Shaping a minibinder for a bacterial dehydratase

How can one small protein cover a greasy patch, satisfy an exposed strand edge and accommodate a charged rim? That is the problem posed by this site on a putative bacterial pterin-4-alpha-carbinolamine dehydratase. Nothing here is measured: all structures and effects on binding come from computation.

Target sequence: MHQRLNSTEIDQGLKQLHNWTLDAHNASIHNEWEFDSFKSAMRFFLKIGELAEKLDHHPELLSNFRHIKIRLMTHDAYGLTCKDFELAIEIDQLIKQEFSAHLS

Starting binder, 73 residues: EEEEEELVEELFSGDDYHLRRRVSFEEMRRLIESLADFLSENEGEFNEVIILLFYLSDGSRDNILEIRVRRKQ

Folding the sequences together gives this model.
């Protein structure tokens, strides 16, 4: 039962993130990365799946070879909640800690 | 596991393939691992390998995994 964030809360959340983009309807955020190999991109894909299970919050994931795009929203709230930003923060940390050397 | 490997082989046996399937996390994990193993050895043979995972909002808790493959001509 998470409440949809207002524009001010979304703007403040985005300032804590790295390269996440808000959609035109303020309903989702997304980011994307190019990996140095297909293997590292798939390893990242699987790590995101593990995070989603751990946090009980699941993103939309798109992969094309070494390119990964992630979109976050909360379906029940018809927009963004704190859960989306919590997951986005964890994704940024995962990139920084485990994948920064594998980005192109 | 054997079923996922057979699906991967089928996906890559021709020119163009499309799979769309409701999956649990465990099924998704096994499929992605099999794809990663196969494609790590065969990367240059394909123009597109698109993998999409998204959550259904129809009351189900499962994810939809969609895979589209196009071989180089």
């Amino acid at each position: 039962m998470h409440q949809r964030l207002n524009s001010t809360e979304i703007d403040q959340g985005l300032k804590q993130l790295h390269n996440w983009t808000l959609d035109a309807h303020n309903a989702s955020i997304h980011n994307e990365w190019e990996f140095d190999s297909f293997k590292s991109a798939m390893r990242f894909f699987l790590k995101i799946g593990e995070l989603a299970e751990k946090l009980d919050h699941h993103p939309e994931l798109l992969s094309n070879f070494r390119h990964i795009k992630i979109r976050l929203m909360t379906h029940d709230a018809y927009g963004l909640t704190c859960k989306d930003f919590e997951l986005a923060i964890e994704i940024d940390q995962l990139i920084k800690q485990e994948f920064s050397a594998h980005l192109s | 596991e054997e079923e996922e490997e057979e699906l991967v082989e089928e996906l890559f046996s021709g020119d163009d393939y499309h799979l769309r399937r409701r999956v649990s996390f465990e099924e998704m994990r096994r499929l992605i691992e099999s794809l990663a193993d196969f494609l790590s050895e065969n990367e240059g043979e394909f123009n597109e390998v698109i993998i999409l995972l998204f959550y259904l909002s129809d009351g189900s808790r499962d994810n939809i995994l969609e895979i589209r493959v196009r071989r180089k001509q």

The binder's second helix lies across the target's Met42, Phe45 and Leu46, while its second strand pairs with the target's backbone from Leu61 to Phe65. Each candidate carries substitutions in the binder and is compared with the reference, the best design so far.

1. Binder Met28 touches the target's Phe45, and Val49 its Phe65. Tell me if Met28Leu with Val49Leu compromises binding. Prediction: no, binding is intact but no better, so the reference stays. Both leucines keep the old contacts, and Leu49 also reaches the target's Phe38. Exchanging similar greasy side chains probably changes little.

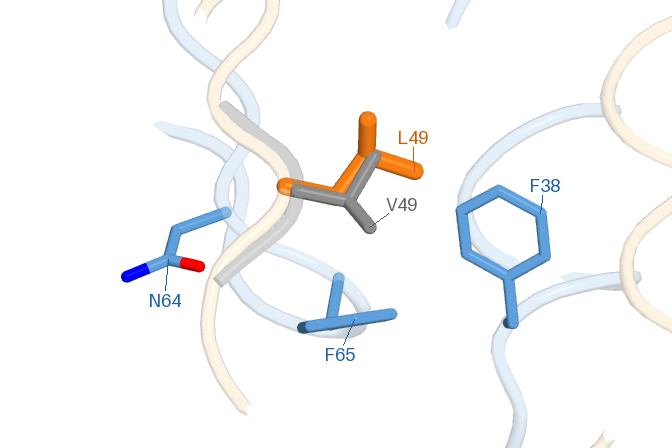
Val49Leu beside target Phe38, Asn64 and Phe65, with the old side chain gray, the new one orange and target residues blue. Only one of the repeated predictions is pictured each time, with dashes for its possible hydrogen bonds; the text follows the consensus of the predictions, so the two can differ.

2. On the binder's pairing strand, Ile50 meets the target's Asn64, and Leu52 its Glu60 and Leu62. Would one anticipate weaker binding with Ile50Thr and Leu52His? Prediction: no, better binding, and this candidate becomes the reference. Both keep their neighbors, His52 adds a hydrogen bond to the target's Glu60, and binder Glu43 gains a salt bridge to target Arg66. Polar side chains plausibly suit this partly polar face of the strand.

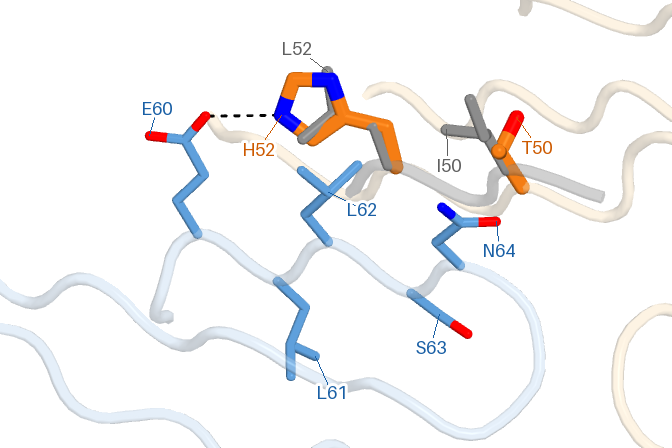
Leu52His and Ile50Thr along the target's strand from Glu60 to Asn64.

3. Binder Val49 now contacts the target's Phe38 and Phe65, and Ile51 its Met42 and Phe45. Are Val49Phe and Ile51Tyr an improvement on the reference? Prediction: no, a large step backward. The binder shifts, Phe49 loses steady contact, and Tyr51 takes over its place against the target's Phe38 and Phe65. The rings seem too bulky for the original strand pairing.

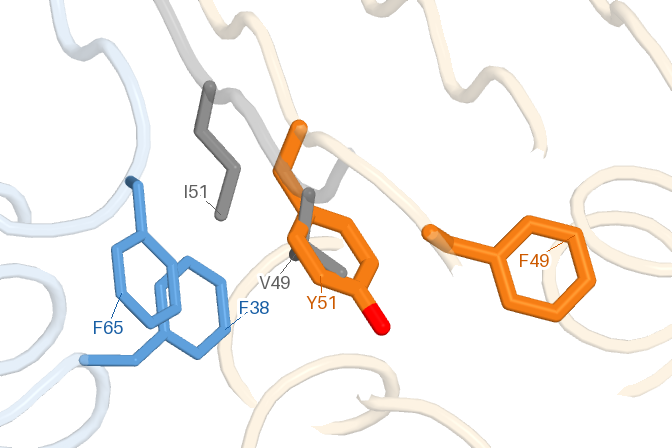
Ile51Tyr and Val49Phe near target Phe38 and Phe65, with the old binder laid onto the new pose.

4. On the binder's helix, Ile32 touches the target's Met42 and Leu46, Glu33 its Leu46, Leu35 its Phe38, and Ala36 its Met42. Do Ile32Asn, Glu33Ser, Leu35Ile and Ala36Val improve complementarity? Prediction: no, binding worsens. Asn32 and Ser33 both lose the target's Leu46, while Ile35 and Val36 keep their partners. A polar amide on this greasy surface is one suspect among several changes.

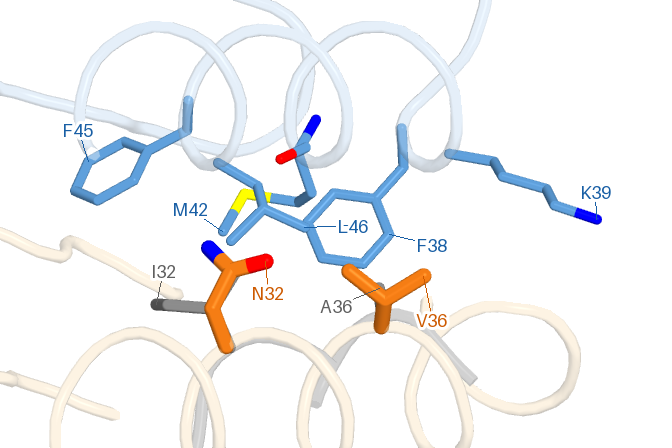
Ile32Asn and Ala36Val facing target Phe38, Lys39, Met42, Phe45 and Leu46.

5. Binder Leu53 rests on the target's Phe45 and Leu61, and Phe54 on its Glu60. Should I expect Leu53Phe with Phe54Val to boost binding? Prediction: no, expect a steep decline. Phe53 keeps the same partners and backbone bond, while Val54 only grazes the target's Glu60. The contacts hardly explain so large a loss, though a rigid ring at 53 may fit poorly.

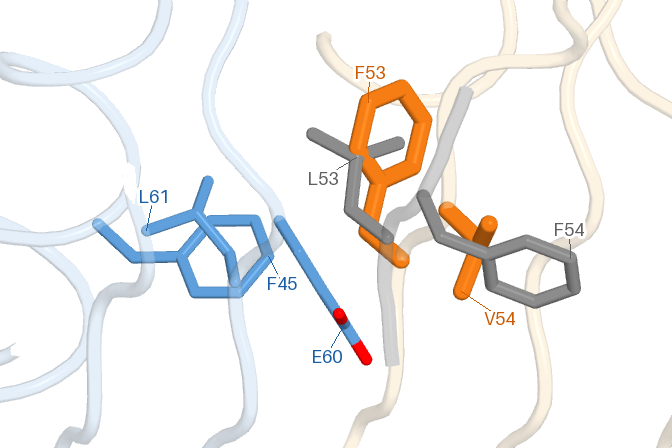
Leu53Phe and Phe54Val beside target Phe45, Glu60 and Leu61.

6. Binder Glu33 leans on the target's Leu46, and Asn63 brushes its His58. Is Glu33Tyr with Asn63Met an upgrade or a downgrade? Prediction: neither, a sideways move. Tyr33 keeps its partner, and Met63 only skims the target's Glu53 and His58. Binder Glu43 loses its salt bridge, which suggests that bond is not essential.

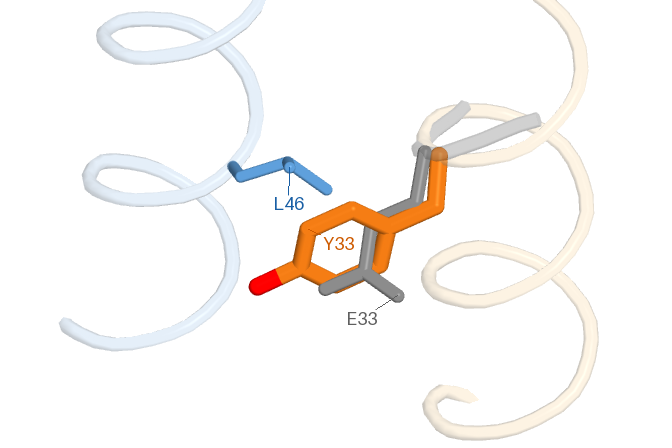
Glu33Tyr next to target Leu46.

7. Binder Met28, Ile51 and Leu53 all touch the target's Phe45, and His52 hydrogen-bonds to its Glu60. Tell me if Met28Arg, Ile51Phe, His52Phe and Leu53Met compromise binding. Prediction: yes, severely. Arg28 leaves the target's Phe45, Phe52 cannot make the hydrogen bond, and Met53 loses side-chain contact with the target's Leu61. Phe51 stays in place but may crowd the interface, since the binder's helix sheds contacts too.

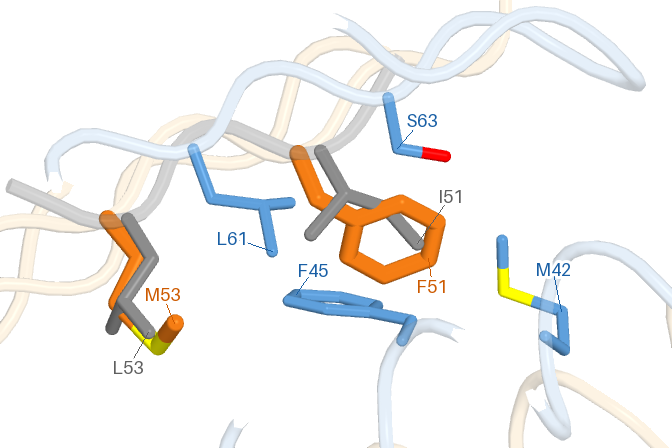
Ile51Phe and Leu53Met among target Met42, Phe45, Leu61 and Ser63.

8. Binder Val49 sits against the target's Phe38 and Phe65, and Asn63 lightly meets its His58. Would one anticipate weaker binding with Val49Ile and Asn63Tyr? Prediction: no, better binding, and both substitutions enter the reference. Ile49 keeps the same partners, while Tyr63 lies against the target's His58 and hydrogen-bonds to its Glu53. Binder Tyr55 also reaches that histidine, and Arg61 that glutamate. A better-engaged rim may explain the gain, though the isoleucine could contribute.

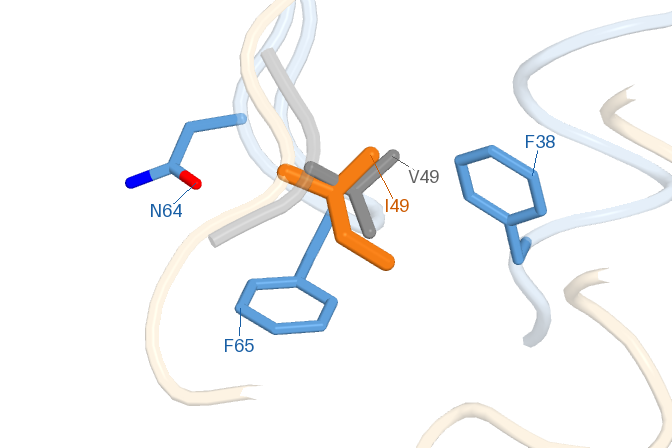
Val49Ile near target Phe38, Asn64 and Phe65.

9. Binder Leu39 touches the target's Phe38, and His52 its Glu60 and Leu62. Are Leu39Arg and His52Arg an improvement? Prediction: no, they are on par with the reference. Arg39 has no lasting contact, and Arg52 keeps only the target's Leu62. The histidine's hydrogen bond therefore looks dispensable, at least when another polar residue takes its place.

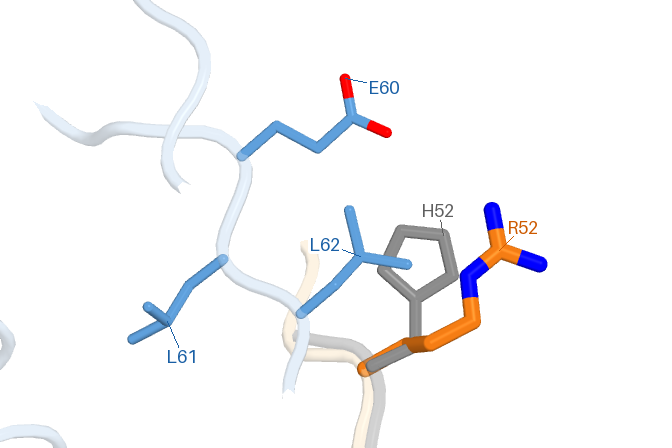
His52Arg beside target Glu60, Leu61 and Leu62.

10. Binder Glu43 contacts the target's Phe65 and Arg66, and Tyr63 its Glu53 and His58. Do Glu43Asp and Tyr63His improve complementarity? Prediction: no, binding worsens greatly. Asp43 loses both partners. His63 still meets the target's His58, but neither it nor binder Arg61 bonds to the target's Glu53. The shorter side chains probably fall short at opposite ends of the interface.

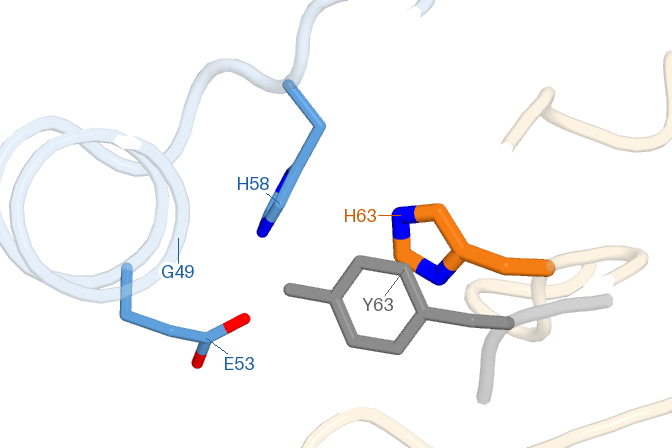
Tyr63His near target Gly49, Glu53 and His58.

11. Binder Phe25 covers the target's Gly49, Glu50 and Glu53; Ala36 and Ile51 touch its Met42; and Arg61 forms salt bridges with its Glu53 and Asp56. Should I expect Phe25His, Ala36Leu, Ile51Glu and Arg61Tyr to boost binding? Prediction: no, expect a sharp decline. The binder moves and Glu51 disengages. His25 retains only the target's Gly49, Tyr61 meets its His58, and Leu36 spreads onto its Phe38 and Lys39. Burying a carboxylate is costly, which makes Glu51 a likely contributor.

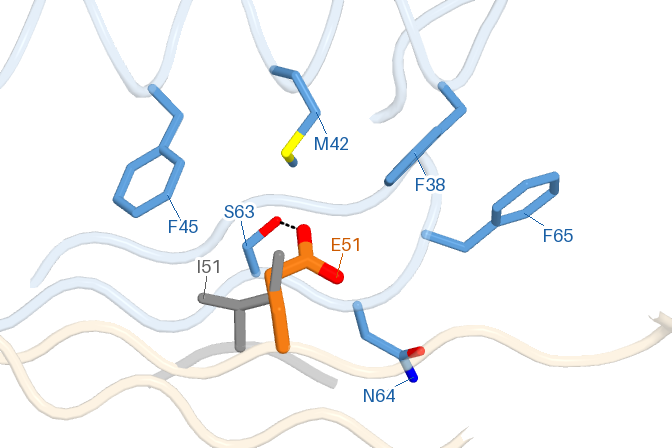
Ile51Glu with target Phe38, Met42, Phe45, Ser63, Asn64 and Phe65.

12. Binder Phe25 spans the target's helix at Gly49, and Glu43 reaches its Phe65 and Arg66. Is Phe25Val with Glu43Pro an upgrade or a downgrade? Prediction: a downgrade. Val25 touches only the target's Glu53, and Pro43 makes no steady contact. Glycine leaves a flat opening on a helix, which a ring probably covers better than valine can.

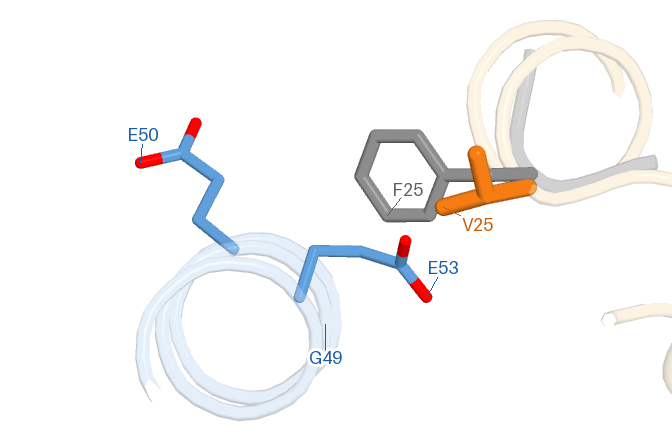
Phe25Val opposite target Gly49, Glu50 and Glu53.

13. Binder Phe25 lies over the target's Gly49, Phe46 on its Phe65, Thr50 on its Asn64, and Ile51 on its Met42 and Phe45. Tell me if Phe25Thr, Phe46Thr, Thr50Ser and Ile51Val compromise binding. Prediction: yes, badly. Thr25 and Ser50 keep only faint contacts, Thr46 has no steady partner, and Val51 no longer reaches the target's Met42. Every side chain shrinks, so lost packing is the likely cause.

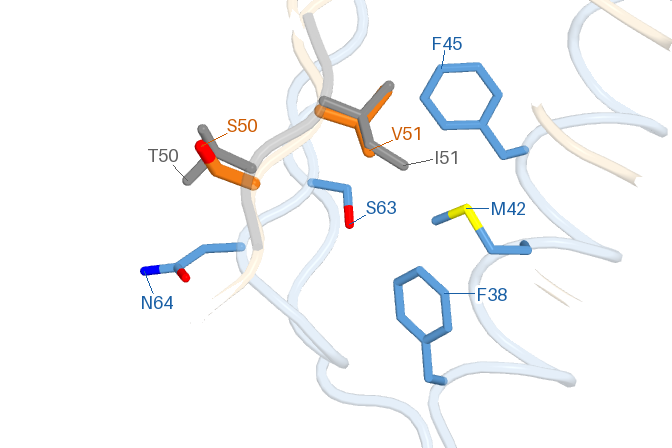
Ile51Val and Thr50Ser near target Phe38, Met42, Phe45, Ser63 and Asn64.

14. Binder Glu33 touches the target's Leu46, and Arg61 pairs with its Glu53 and Asp56. Would one anticipate weaker binding with Glu33Gln and Arg61Gly? Prediction: no, comparable binding, so the reference stands. Gln33 keeps a glancing contact, and Gly61 gives up the salt bridges. Exposed ion pairs compete with water, which may be why these count for little.

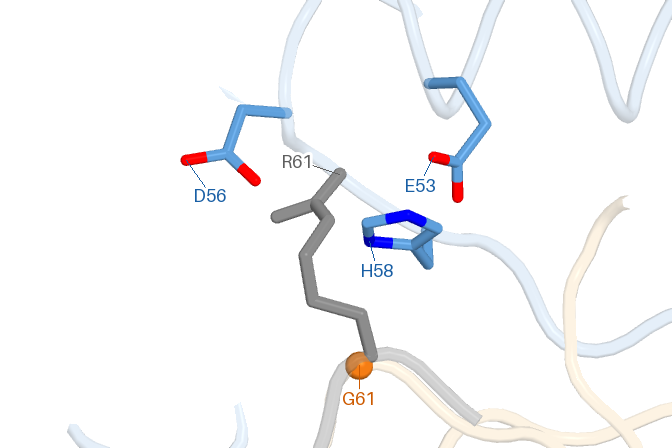
Arg61Gly near target Glu53, Asp56 and His58.

15. Binder Leu53 contacts the target's Phe45 and Leu61, and Tyr55 its His58. Are Leu53Val and Tyr55Lys an improvement? Prediction: no, a step backward. Lys55 still meets the histidine, but Val53 loses side-chain contact with the target's Leu61 while keeping the backbone bond. With phenylalanine and methionine also in poorer candidates, leucine's particular shape appears to matter.

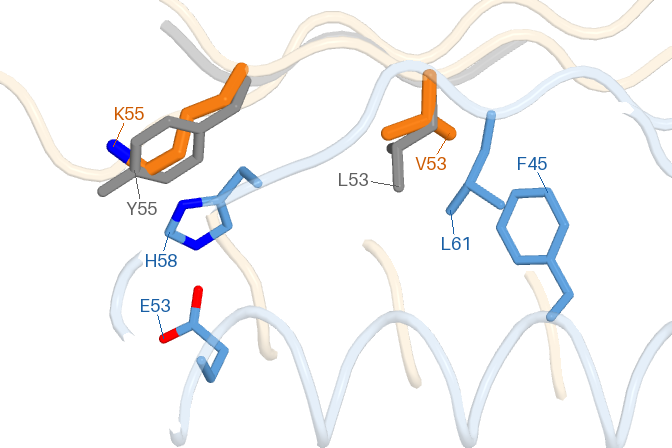
Leu53Val and Tyr55Lys beside target Phe45, Glu53, His58 and Leu61.

16. Binder Phe25 rests on the target's Gly49, Glu50 and Glu53, and Ile49 on its Phe38 and Phe65. Do Phe25Met and Ile49Arg improve complementarity? Prediction: no, binding is much worse. Met25 loses the target's Glu50. Arg49 keeps its neighbors but brings positive charge to a greasy spot near the target's Arg66, whose salt bridge to the binder disappears. Either substitution could be responsible.

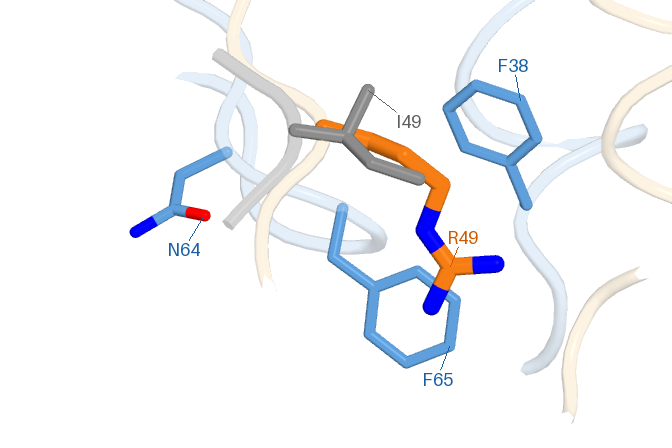
Ile49Arg near target Phe38, Asn64 and Phe65.

17. Binder Ser40, in a loop, brushes the target's Lys39, and Phe54 touches its Glu60. Should I expect Ser40Gly with Phe54Val to boost binding? Prediction: yes, a boost is likely, and this becomes the reference. Gly40 skims the target's Phe38 and Lys39, Val54 keeps its partner, and binder Glu43 settles against target Arg66. Glycine may ease the loop, though the contacts say little. Valine's acceptance here points toward Leu53Phe as the trouble in candidate 5.

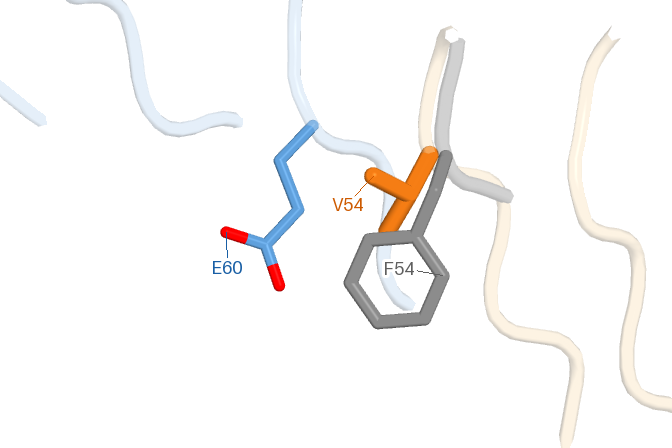
Phe54Val beside target Glu60.

18. Binder Ile32 touches the target's Met42, Phe45 and Leu46, Glu33 its Leu46, Phe46 its Phe65, and Tyr55 its His58. Are Ile32Val, Glu33Asp, Phe46Leu and Tyr55Phe an upgrade or a downgrade? Prediction: a downgrade. Val32 and Phe55 retain their partners, but Asp33 and Leu46 of the binder hardly reach theirs. Several small losses of packing may add up.

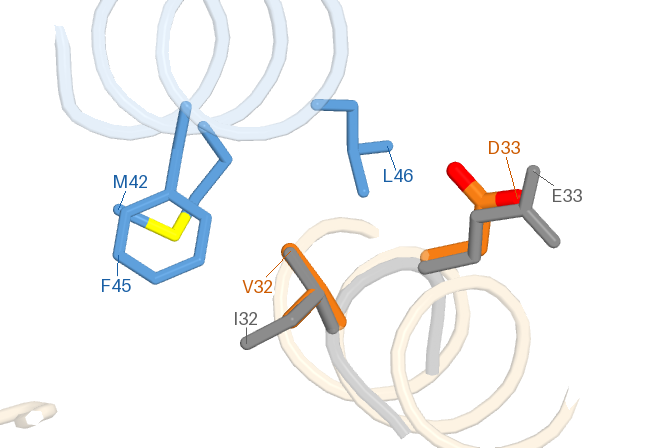
Ile32Val and Glu33Asp facing target Met42, Phe45 and Leu46.

19. Binder Phe25 covers the target's Gly49, Glu50 and Glu53, Ala36 meets its Met42, and Phe46 its Phe65, while Glu27 has no steady partner. Tell me if Phe25Tyr, Glu27Gln, Ala36Ser and Phe46Tyr compromise binding. Prediction: they don't; they strengthen it, and all are kept. The partners are unchanged, so contacts do not explain the gain. The tyrosines preserve the rings while adding hydroxyls that may suit the exposed rim.

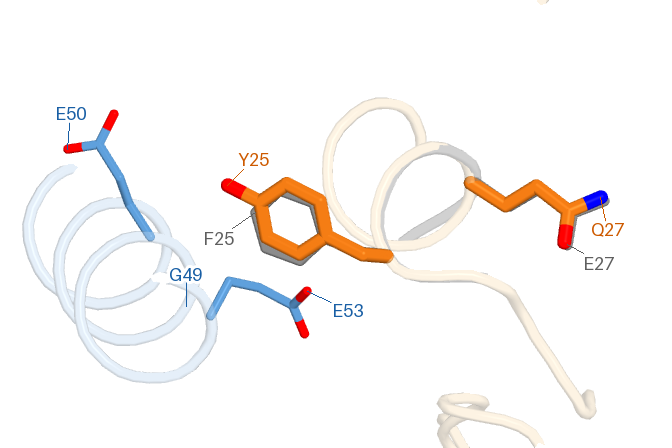
Phe25Tyr and Glu27Gln near target Gly49, Glu50 and Glu53.

Candidate 19 is the best overall, combining the substitutions of candidates 2, 8, 17 and 19. It is predicted to bind far better than the start, with a confidently modelled interface.

Final binder: EEEEEELVEELFSGDDYHLRRRVSYEQMRRLIESLSDFLGENEGEYNEITIHLVYLSDGSRDYILEIRVRRKQ

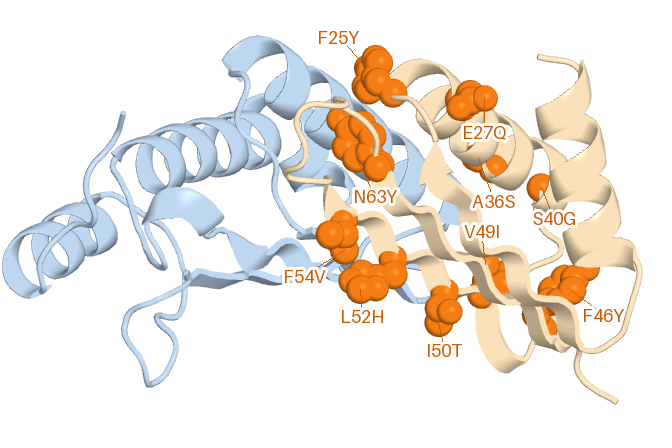
The final complex, with the target pale blue, the binder pale orange and side chains that differ from the start as orange spheres.

What does this target want? Substitutions always come in groups here, so each preference is an inference. The predictions favor a binder strand paired with the target's Leu61, Ser63 and Phe65, carrying Ile49, Ile51 and Leu53. Together with binder Ile32, these medium-sized aliphatic side chains cover the target's Phe38, Met42, Phe45 and Phe65. On the strand's other face, the predictions favor polar residues such as Thr50 and His52.

Around that core they favor aromatic rings, with tyrosine at binder position 25 over the target's Gly49, at 46 against its Phe65, and at 63 beside its Glu53 and His58. Binder position 36 is best kept small and Glu43 retained, while 33, 39 and 61 tolerate change. The predictions argue against rings or charges at binder positions 49 and 51, replacing Leu53, shortening Ile32 or Ile51, and trading the rim's rings for smaller side chains.